# Designing a nanobody against CAP-binding protein complex interacting protein 1

The target is human CAP-binding protein complex interacting protein 1, isoform a, and the sequence used here may represent just one domain.

Target sequence: GPHMATADRDILARLHKAVTSHYHAITQEFENFDTMKTNTISREEFRAICNRRVQILTDEQFDRLWNEMPVNAKGRLKYPDFLSRFSSETAATPMATGDSAVAQR

The binder is a nanobody (VHH) of 117 residues.

Starting design: QVQLQESGGGLVQPGGSLRLSCAASGSISSIDVVGWYRQAPGKQREPVAISFSEDEANYAEPVKGRFTISRDNAQNKVYLQMNSLKPEDTAVYYCWLLRRGGSSGSWGQGTQVTVSS

Structure prediction before any mutation:
């Protein structure tokens, strides 16, 4: 139900802050886990990153978070998509919706 | 697959201390994640302490300030120092290791900790 699909707002905010504050470190963590270079990591590998960068999550907290993540058909996190989503400082990134975003390199 | 074997559990009075040890059958690298989970009767297994490096760890709120995880990568060992133990700490404690590239972590068989007067 909707209750089980909704991640905690505080956890999402902390995760967004962690990604924006530690982008390169988190990217390196993803790449270290991704030994086969698939651009994906497992559910437990993502949980480990969250436990490191946010807080130790209960099963319920993590289940709700996982339900909102960009996961492929094999149940693995597509972490480039995750990084793109969580490194954005606005809900409507200029790069996604307009030409003016080109100037922000 | 890495084999994990816990030791050091037992019966202890409230306020007491125990040190759990976990031996891994293979190397623990600097980027492997290691930790301890616990499962009380009738409850789900829950994370207790997770080590991300020799210098970095996080703890579940009920154990903060009382439990300390440490790792010795050279000896392939993980430890959990448990101080100021309470009856609610009674559980089977499991060592856990997550290697890079693994789809799930590896688990030990568990060691019983019982805190009772």
């Amino acid at each position: 139900g909707p209750h089980m699909a909704t991640a905690d707002r505080d956890i999402l905010a902390r995760l967004h802050k962690a990604v924006t504050s530690h982008y390169h470190a988190i990217t390196q963590e993803f790449e270290n886990f991704d030994t086969m270079k698939t651009n994906t990591i497992s559910r437990e590998e993502f949980r480990a990153i969250c436990n490191r960068r946010v807080q130790i999550l209960t099963d319920e907290q993590f289940d709700r978070l996982w339900n909102e993540m960009p996961v492929n058909a094999k149940g693995r996190l597509k972490y480039p998509d995750f990084l793109s989503r969580f490194s954005s400082e606005t809900a409507a990134t200029p790069m996604a919706t307009g030409d003016s975003a080109v100037a922000q390199r | 697959q890495v084999q994990l074997q816990e030791s050091g559990g037992g019966l202890v009075q409230p306020g007491g201390s125990l040190r759990l040890s976990c031996a891994a059958s293979g190397s623990i690298s600097s980027i492997d994640v290691v930790g301890w989970y616990r499962q009380a009767p009738g409850k789900q297994r829950e994370p207790v302490a997770i080590s991300f490096s020799e210098d970095e760890a996080n703890y579940a709120e009920p154990v903060k300030g009382r439990f300390t995880i440490s790792r010795d990568n050279a000896q392939n060992k993980v430890y959990l120092q448990m101080n100021s133990l309470k009856p609610e700490d009674t559980a089977v404690y499991y060592c856990w290791l997550l290697r890079r590239g693994g789809s799930s972590g590896s688990w030990g068989q568990g060691t019983q900790v019982t805190v009772s007067s």

All structures and binding effects described here are computed, and none has been measured. Residues are numbered sequentially along each chain, without an antibody numbering scheme.

## The site

The target's site is largely helical. Helices supply Asn32, Phe33, Glu44, Glu45, Arg47, Ala48, Asn51, Arg52 and Asp59, while loops supply Thr35, Ser42, Ile56 and Leu57.

In the starting design, the nanobody's CDR2 and framework Pro47 meet the target around Asn51, Arg52 and Ile56. Val33 of CDR1 rests on target Phe33 and Ala48, and CDR3 lies against Asn32, Phe33, Thr35, Ser42, Glu44 and Glu45. Each variant is made from the running best and compared with it. Mutations always refer to the binder.

## G102I

G102I gives a predicted gain. The backbone of Gly102, in CDR3, hydrogen-bonds to target Ser42 and Glu45, whereas isoleucine only grazes Glu45.

Other contacts shift too. Binder Trp96 gains a hydrogen bond to target Glu44, Arg100 to the Asn32 backbone, and Ser103 to Arg76. Meanwhile, binder Arg100 leaves Phe33, and Gly101 loses its bond to Glu45. Isoleucine restricts the backbone more than glycine does, so the benefit may come from reshaping the loop. This variant becomes the running best.

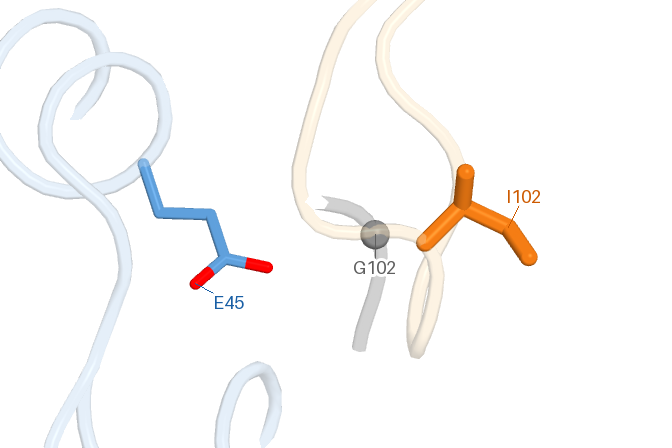
G102I beside target Glu45, with the old side chain in gray, the new one in orange and target residues in blue. Here and below, any dashes link polar atoms that lie close in one sampled model; the discussion ignores those that don't recur across predictions.

## I31T, E56D and I102A

Together, I31T, E56D and I102A bring a predicted loss. Threonine at CDR1 position 31 gives up a faint contact with target Asn32. Aspartate at CDR2 position 56 keeps the salt bridge to target Arg52 but lacks glutamate's packing against it. Ala102 merely brushes target Ser42 and Glu45.

Binder Arg100 now packs against Asn32, but Trp96 loses its hydrogen bond to Glu44, and Ser103 its bonds to Ser42 and Arg76. This partly undoes the previous rearrangement, although no single mutation can be blamed.

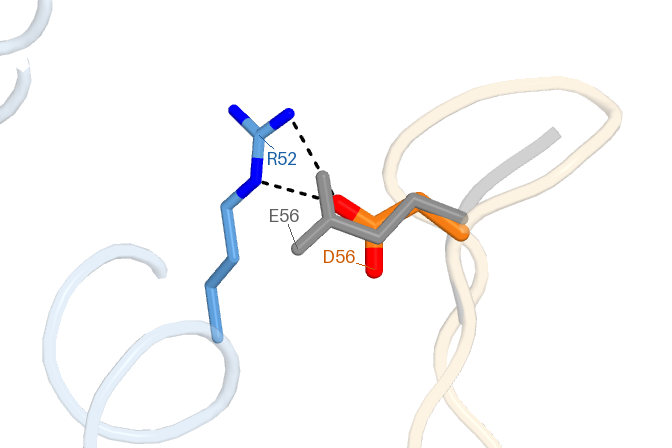
E56D next to target Arg52.

## D55S, R100P and S103G

A predicted gain follows from D55S, R100P and S103G. Position 55, in CDR2, has no lasting target contact with either side chain. In CDR3, Arg100 hydrogen-bonds to the target's Asn32 backbone and lies against Thr35, while proline rests on Phe33. Gly103 keeps serine's backbone bond to target Ser42 but drops the bond to Arg76.

Binder Gly101 regains its backbone bond to Glu45, while Trp96 and Gly105 lose their bonds to Glu44. Proline's nonpolar ring suits an aromatic neighbor, but the credit belongs to the set. All three mutations join G102I in the running best.

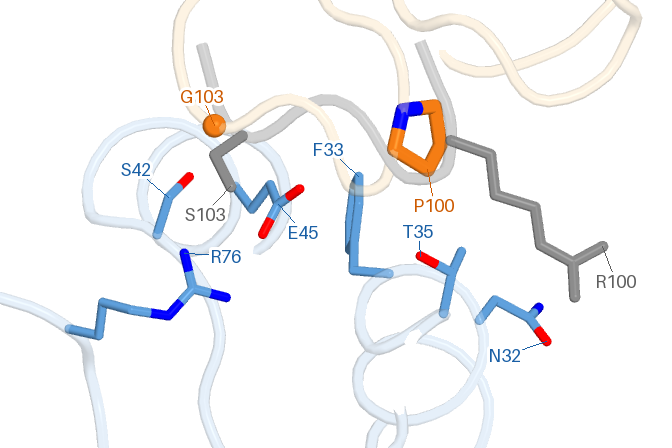
S103G and R100P with target Asn32, Phe33, Thr35, Ser42, Glu45 and Arg76.

## E56S, Y59I and P100F

Combining E56S, Y59I and P100F causes a large predicted loss. The variant cannot be placed reliably on the target, so only the old contacts can guide us. Serine lacks the charge that pairs Glu56 with target Arg52, and phenylalanine may be too bulky for proline's place against Phe33. Tyr59, in CDR2, has only marginal contact with target Ile56 to give up.

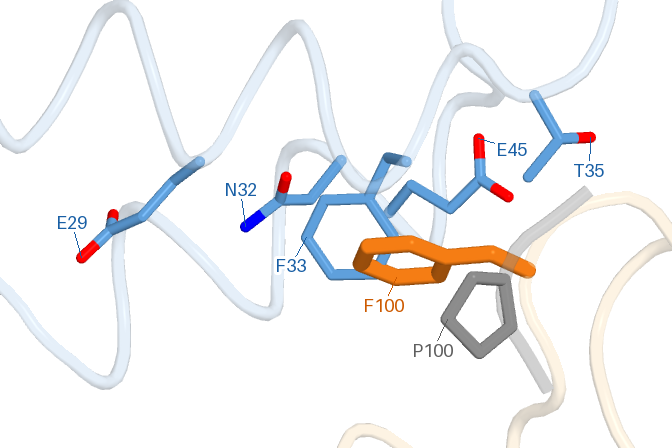
P100F laid onto the earlier design's pose, near target Glu29, Asn32, Phe33, Thr35 and Glu45.

## G101N

G101N alone produces a predicted loss. The backbone hydrogen bond from Gly101 to target Glu45 disappears, and asparagine offers only a glancing contact with Thr35. Glycine can adopt backbone angles that are costly for other residues, which may help this part of CDR3 reach the carboxylate.

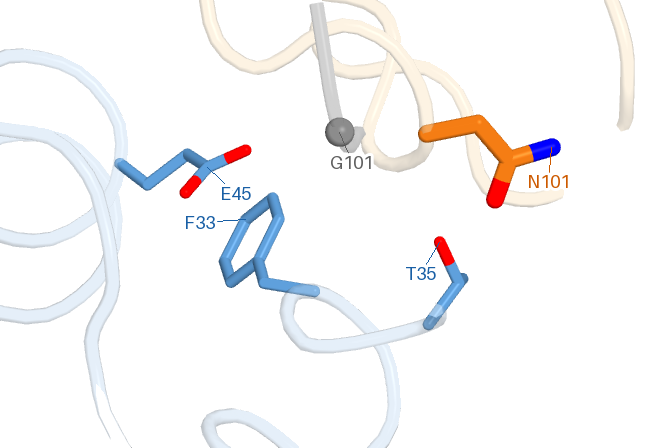
G101N among target Phe33, Thr35 and Glu45.

## N58D, P100L and G101K

With N58D, P100L and G101K, the predicted loss is large. No dependable pose emerges. In the running best, Asn58 of CDR2 hydrogen-bonds to the backbone of target Asn51 and Arg52 and packs against Ile56. Aspartate has a similar shape but lacks the amide's hydrogen-bond donor. The other mutations add bulk where CDR3 meets Phe33 and Glu45, so any of the three could contribute.

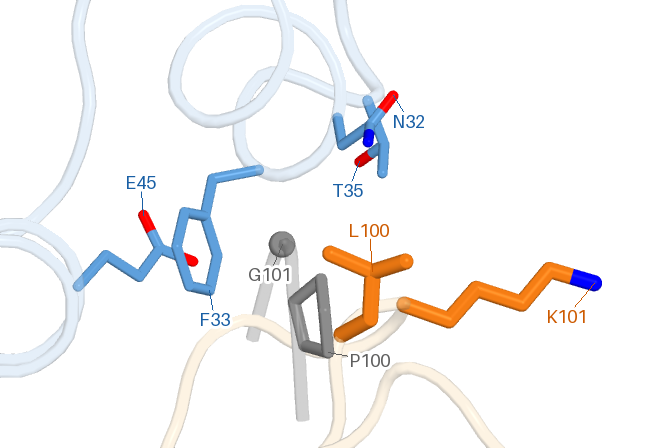
P100L and G101K laid onto the earlier design's pose, with target Asn32, Phe33, Thr35 and Glu45.

## V33Y, I50D and E56Y

V33Y, I50D and E56Y also lead to a large predicted loss. The binding arrangement becomes uncertain. Binder Val33 sits against target Ala48, where tyrosine may not fit. Ile50, in CDR2, makes a hydrophobic contact with target Ile56, for which charged aspartate is a poor match. Tyrosine at position 56 cannot form the salt bridge to Arg52.

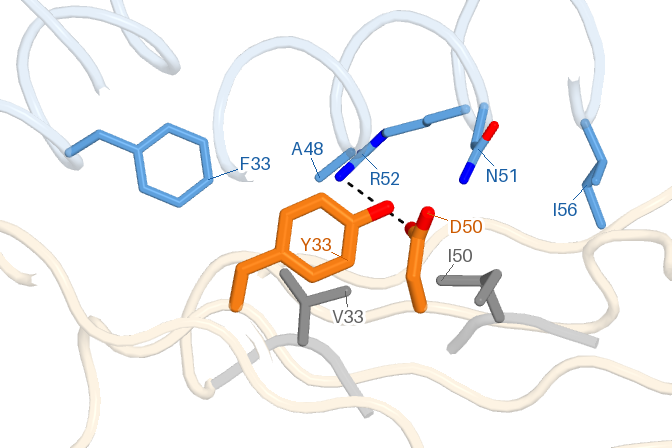
V33Y and I50D with target Phe33, Ala48, Asn51, Arg52 and Ile56.

## L98E

The single mutation L98E is enough for a large predicted loss. It leaves no trustworthy model of the complex. Leu98, in CDR3, packs against target Phe33, Glu44 and Glu45. Glutamate would bring a negative charge to an aromatic ring flanked by acidic residues, probably weakening packing and adding repulsion. A nonpolar side chain can suit charged neighbors because their side chains also contain hydrocarbon segments.

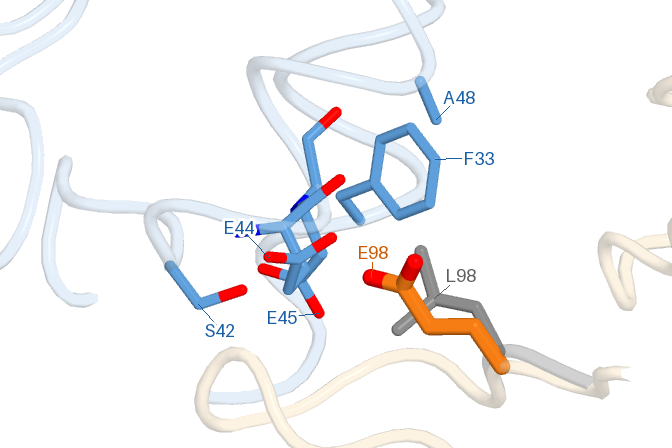
L98E laid onto the earlier design's pose, among target Phe33, Ser42, Glu44, Glu45 and Ala48.

## V33S, I50R and E56D

The variant carrying V33S, I50R and E56D shows a large predicted loss. Its position on the target is unresolved. Serine offers target Ala48 less nonpolar surface than valine does, and arginine puts a long, charged side chain where Ile50 meets target Ile56. Aspartate shortens the acid facing Arg52. This variant alone cannot separate those effects.

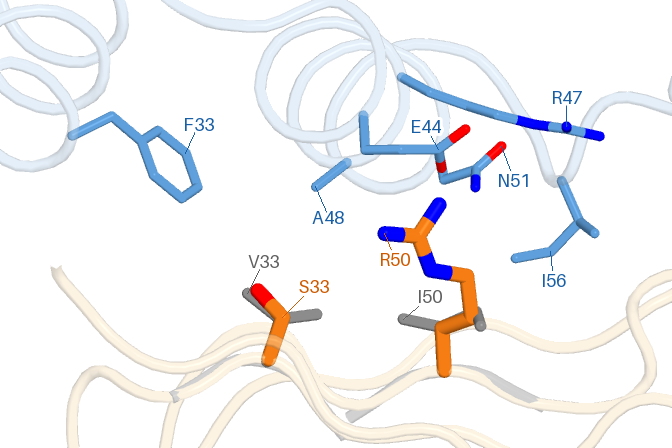
I50R and V33S laid onto the earlier design's pose, with target Phe33, Glu44, Arg47, Ala48, Asn51 and Ile56.

## E56D

On its own, E56D leaves predicted binding about the same. Aspartate loses the packing against target Arg52 but preserves the salt bridge, suggesting that charge matters more than length here. The preceding loss therefore probably owes more to V33S, I50R or both. The running best keeps Glu56.

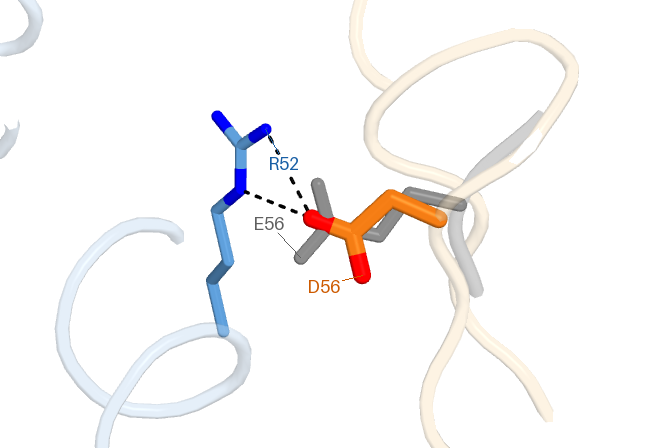
E56D facing target Arg52.

## P100G

P100G makes little predicted difference. Proline's packing on target Phe33 gives way to light contacts with Phe33, Thr35 and Glu45. Binder Trp96 now packs against and hydrogen-bonds to Glu44, and the Gly103 backbone bonds to Glu45. These contacts may compensate, so the proline ring appears dispensable. Pro100 nevertheless stays in the running best.

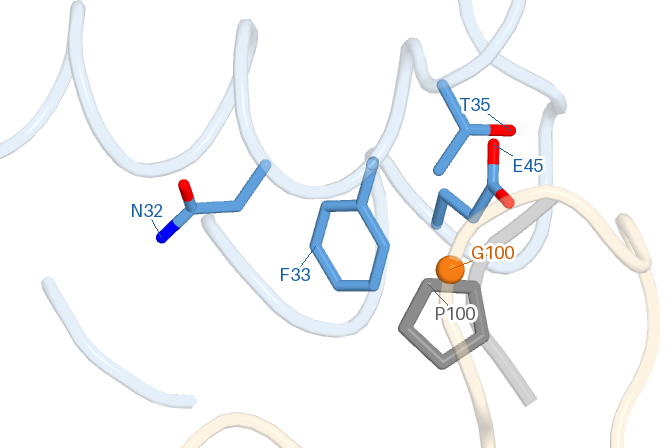
P100G near target Asn32, Phe33, Thr35 and Glu45.

## R99K

Predicted binding is essentially unchanged by R99K. Both arginine and lysine at this CDR3 position only skim target Glu45. The mutation conserves positive charge at a peripheral position, which plausibly explains the tolerance. It is not carried forward.

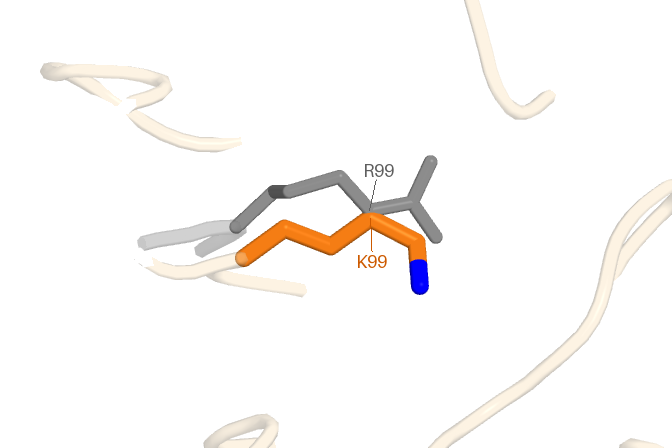
R99K, with no target residue close enough to be drawn.

## V33I, F52Y and E56Q

V33I, F52Y and E56Q result in a large predicted loss. Binder Ile33 packs on target Phe33 instead of Ala48. In CDR2, Tyr52 retains phenylalanine's packing on target Asn51 and Arg52 and adds hydrogen bonds to the backbone of Ala48 and Arg52. Gln56 still lies against Arg52, but a neutral hydrogen bond replaces the salt bridge. Binder Trp96 and Gly105 also gain bonds to Glu44.

Additional hydrogen bonds evidently do not guarantee a better design. The missing charge is a plausible cause, though the other mutations may share responsibility.

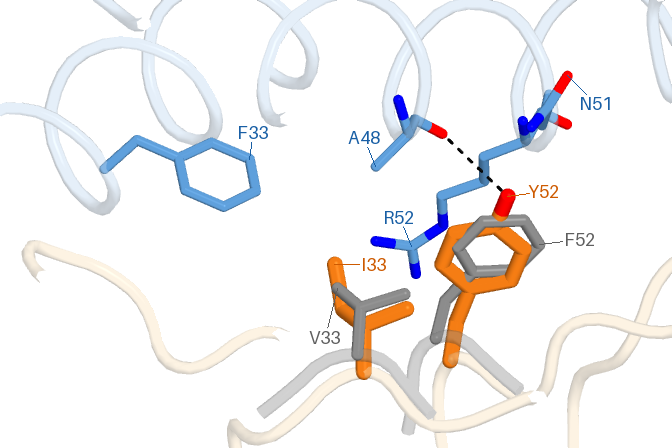
F52Y and V33I with target Phe33, Ala48, Asn51 and Arg52.

## E56L

For E56L, the outcome is a large predicted loss. Leucine still packs against target Arg52, and binder Gly105 gains a backbone bond to Glu44, but the salt bridge is gone.

Compare this with E56D: charge without packing is tolerated, while packing without charge is not. The acid appears to be what counts, consistent with the losses in variants carrying serine, tyrosine or glutamine here.

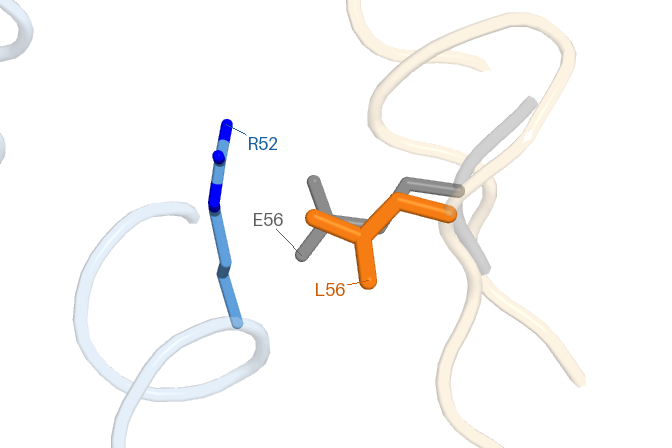
E56L against target Arg52.

## F52T, E56G and P100F

A large predicted loss accompanies F52T, E56G and P100F. No convincing complex is obtained. Threonine removes the aromatic ring that covers target Asn51 and Arg52, glycine removes the salt bridge, and Phe100 may crowd target Phe33. Since losing the acid could suffice, this variant says little about the other positions.

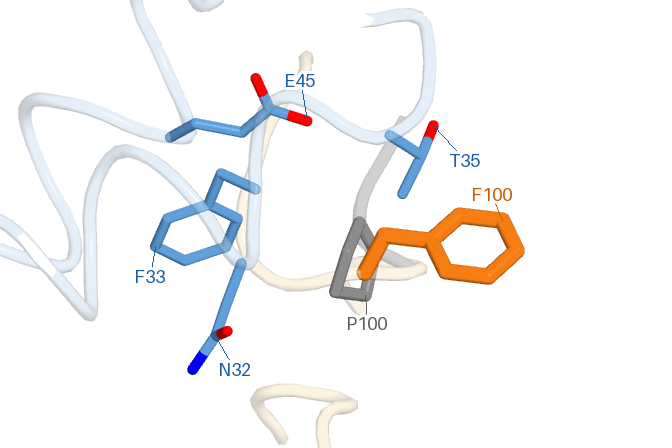
P100F laid onto the earlier design's pose, beside target Asn32, Phe33, Thr35 and Glu45.

## L98H, R99L and G103L

Changing CDR3 with L98H, R99L and G103L gives a large predicted loss. The nanobody has no well-defined placement. Histidine is more polar and differently shaped than the leucine fitted against target Phe33, Glu44 and Glu45. Leu99 removes a positive charge near Glu45, and Leu103 adds bulk where the backbone meets Ser42.

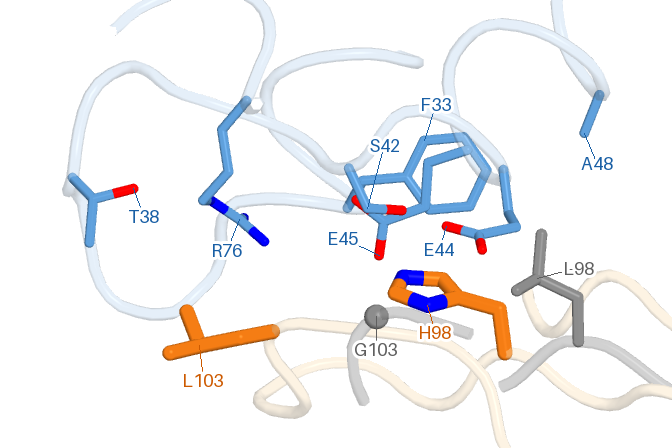
L98H and G103L with target Phe33, Thr38, Ser42, Glu44, Glu45, Ala48 and Arg76.

## G103L

By itself, G103L yields a predicted loss. The backbone hydrogen bond to target Ser42 is lost, and leucine makes only slight contact with Ser42 and Glu44. A new bond from binder Gly105 to Glu44 apparently does not compensate. Glycine and serine both support the Ser42 bond, suggesting that a small residue lets the backbone approach. This loss is milder than the preceding one, so L98H, R99L or both probably contribute there.

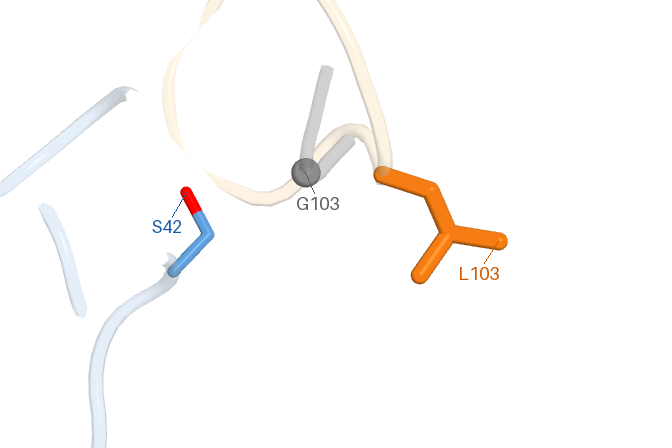
G103L beside target Ser42.

## The overall best design

The best design carries D55S, R100P, G102I and S103G. It shows a predicted gain over the start, and its interface is modelled with confidence.

Final sequence: QVQLQESGGGLVQPGGSLRLSCAASGSISSIDVVGWYRQAPGKQREPVAISFSESEANYAEPVKGRFTISRDNAQNKVYLQMNSLKPEDTAVYYCWLLRPGIGSGSWGQGTQVTVSS

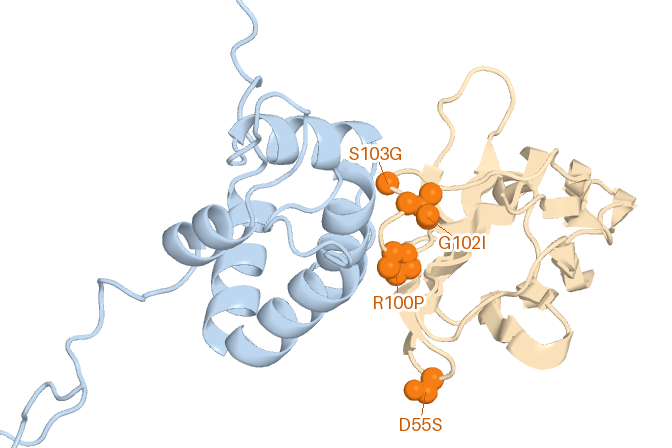
The whole final complex, with the target in pale blue, the binder in pale orange and the side chains that differ from the start as orange spheres.

## What this target wants from a binder

The predictions most clearly favor an acid at binder position 56, either glutamate or aspartate, paired with target Arg52. They also favor nonpolar Leu98 against target Phe33, Glu44 and Glu45.

In CDR3, they favor glycine at 101 and a small residue at 103, allowing backbone hydrogen bonds to target Glu45 and Ser42. Isoleucine is preferred to glycine at 102, perhaps through loop shape. Position 100 accepts proline or glycine, and position 99 accepts arginine or lysine.

The remaining modelled interface rests on binder Val33 against Ala48, Pro47 and Ile50 against Ile56, aromatic Phe52 against Asn51 and Arg52, and the Asn58 amide against the neighboring target backbone. Keeping these is prudent, although Pro47 is untested and the others are changed only in combinations.

Above all, the predictions argue against a neutral residue at 56, a negative charge at 98, and added bulk at 101 or 103.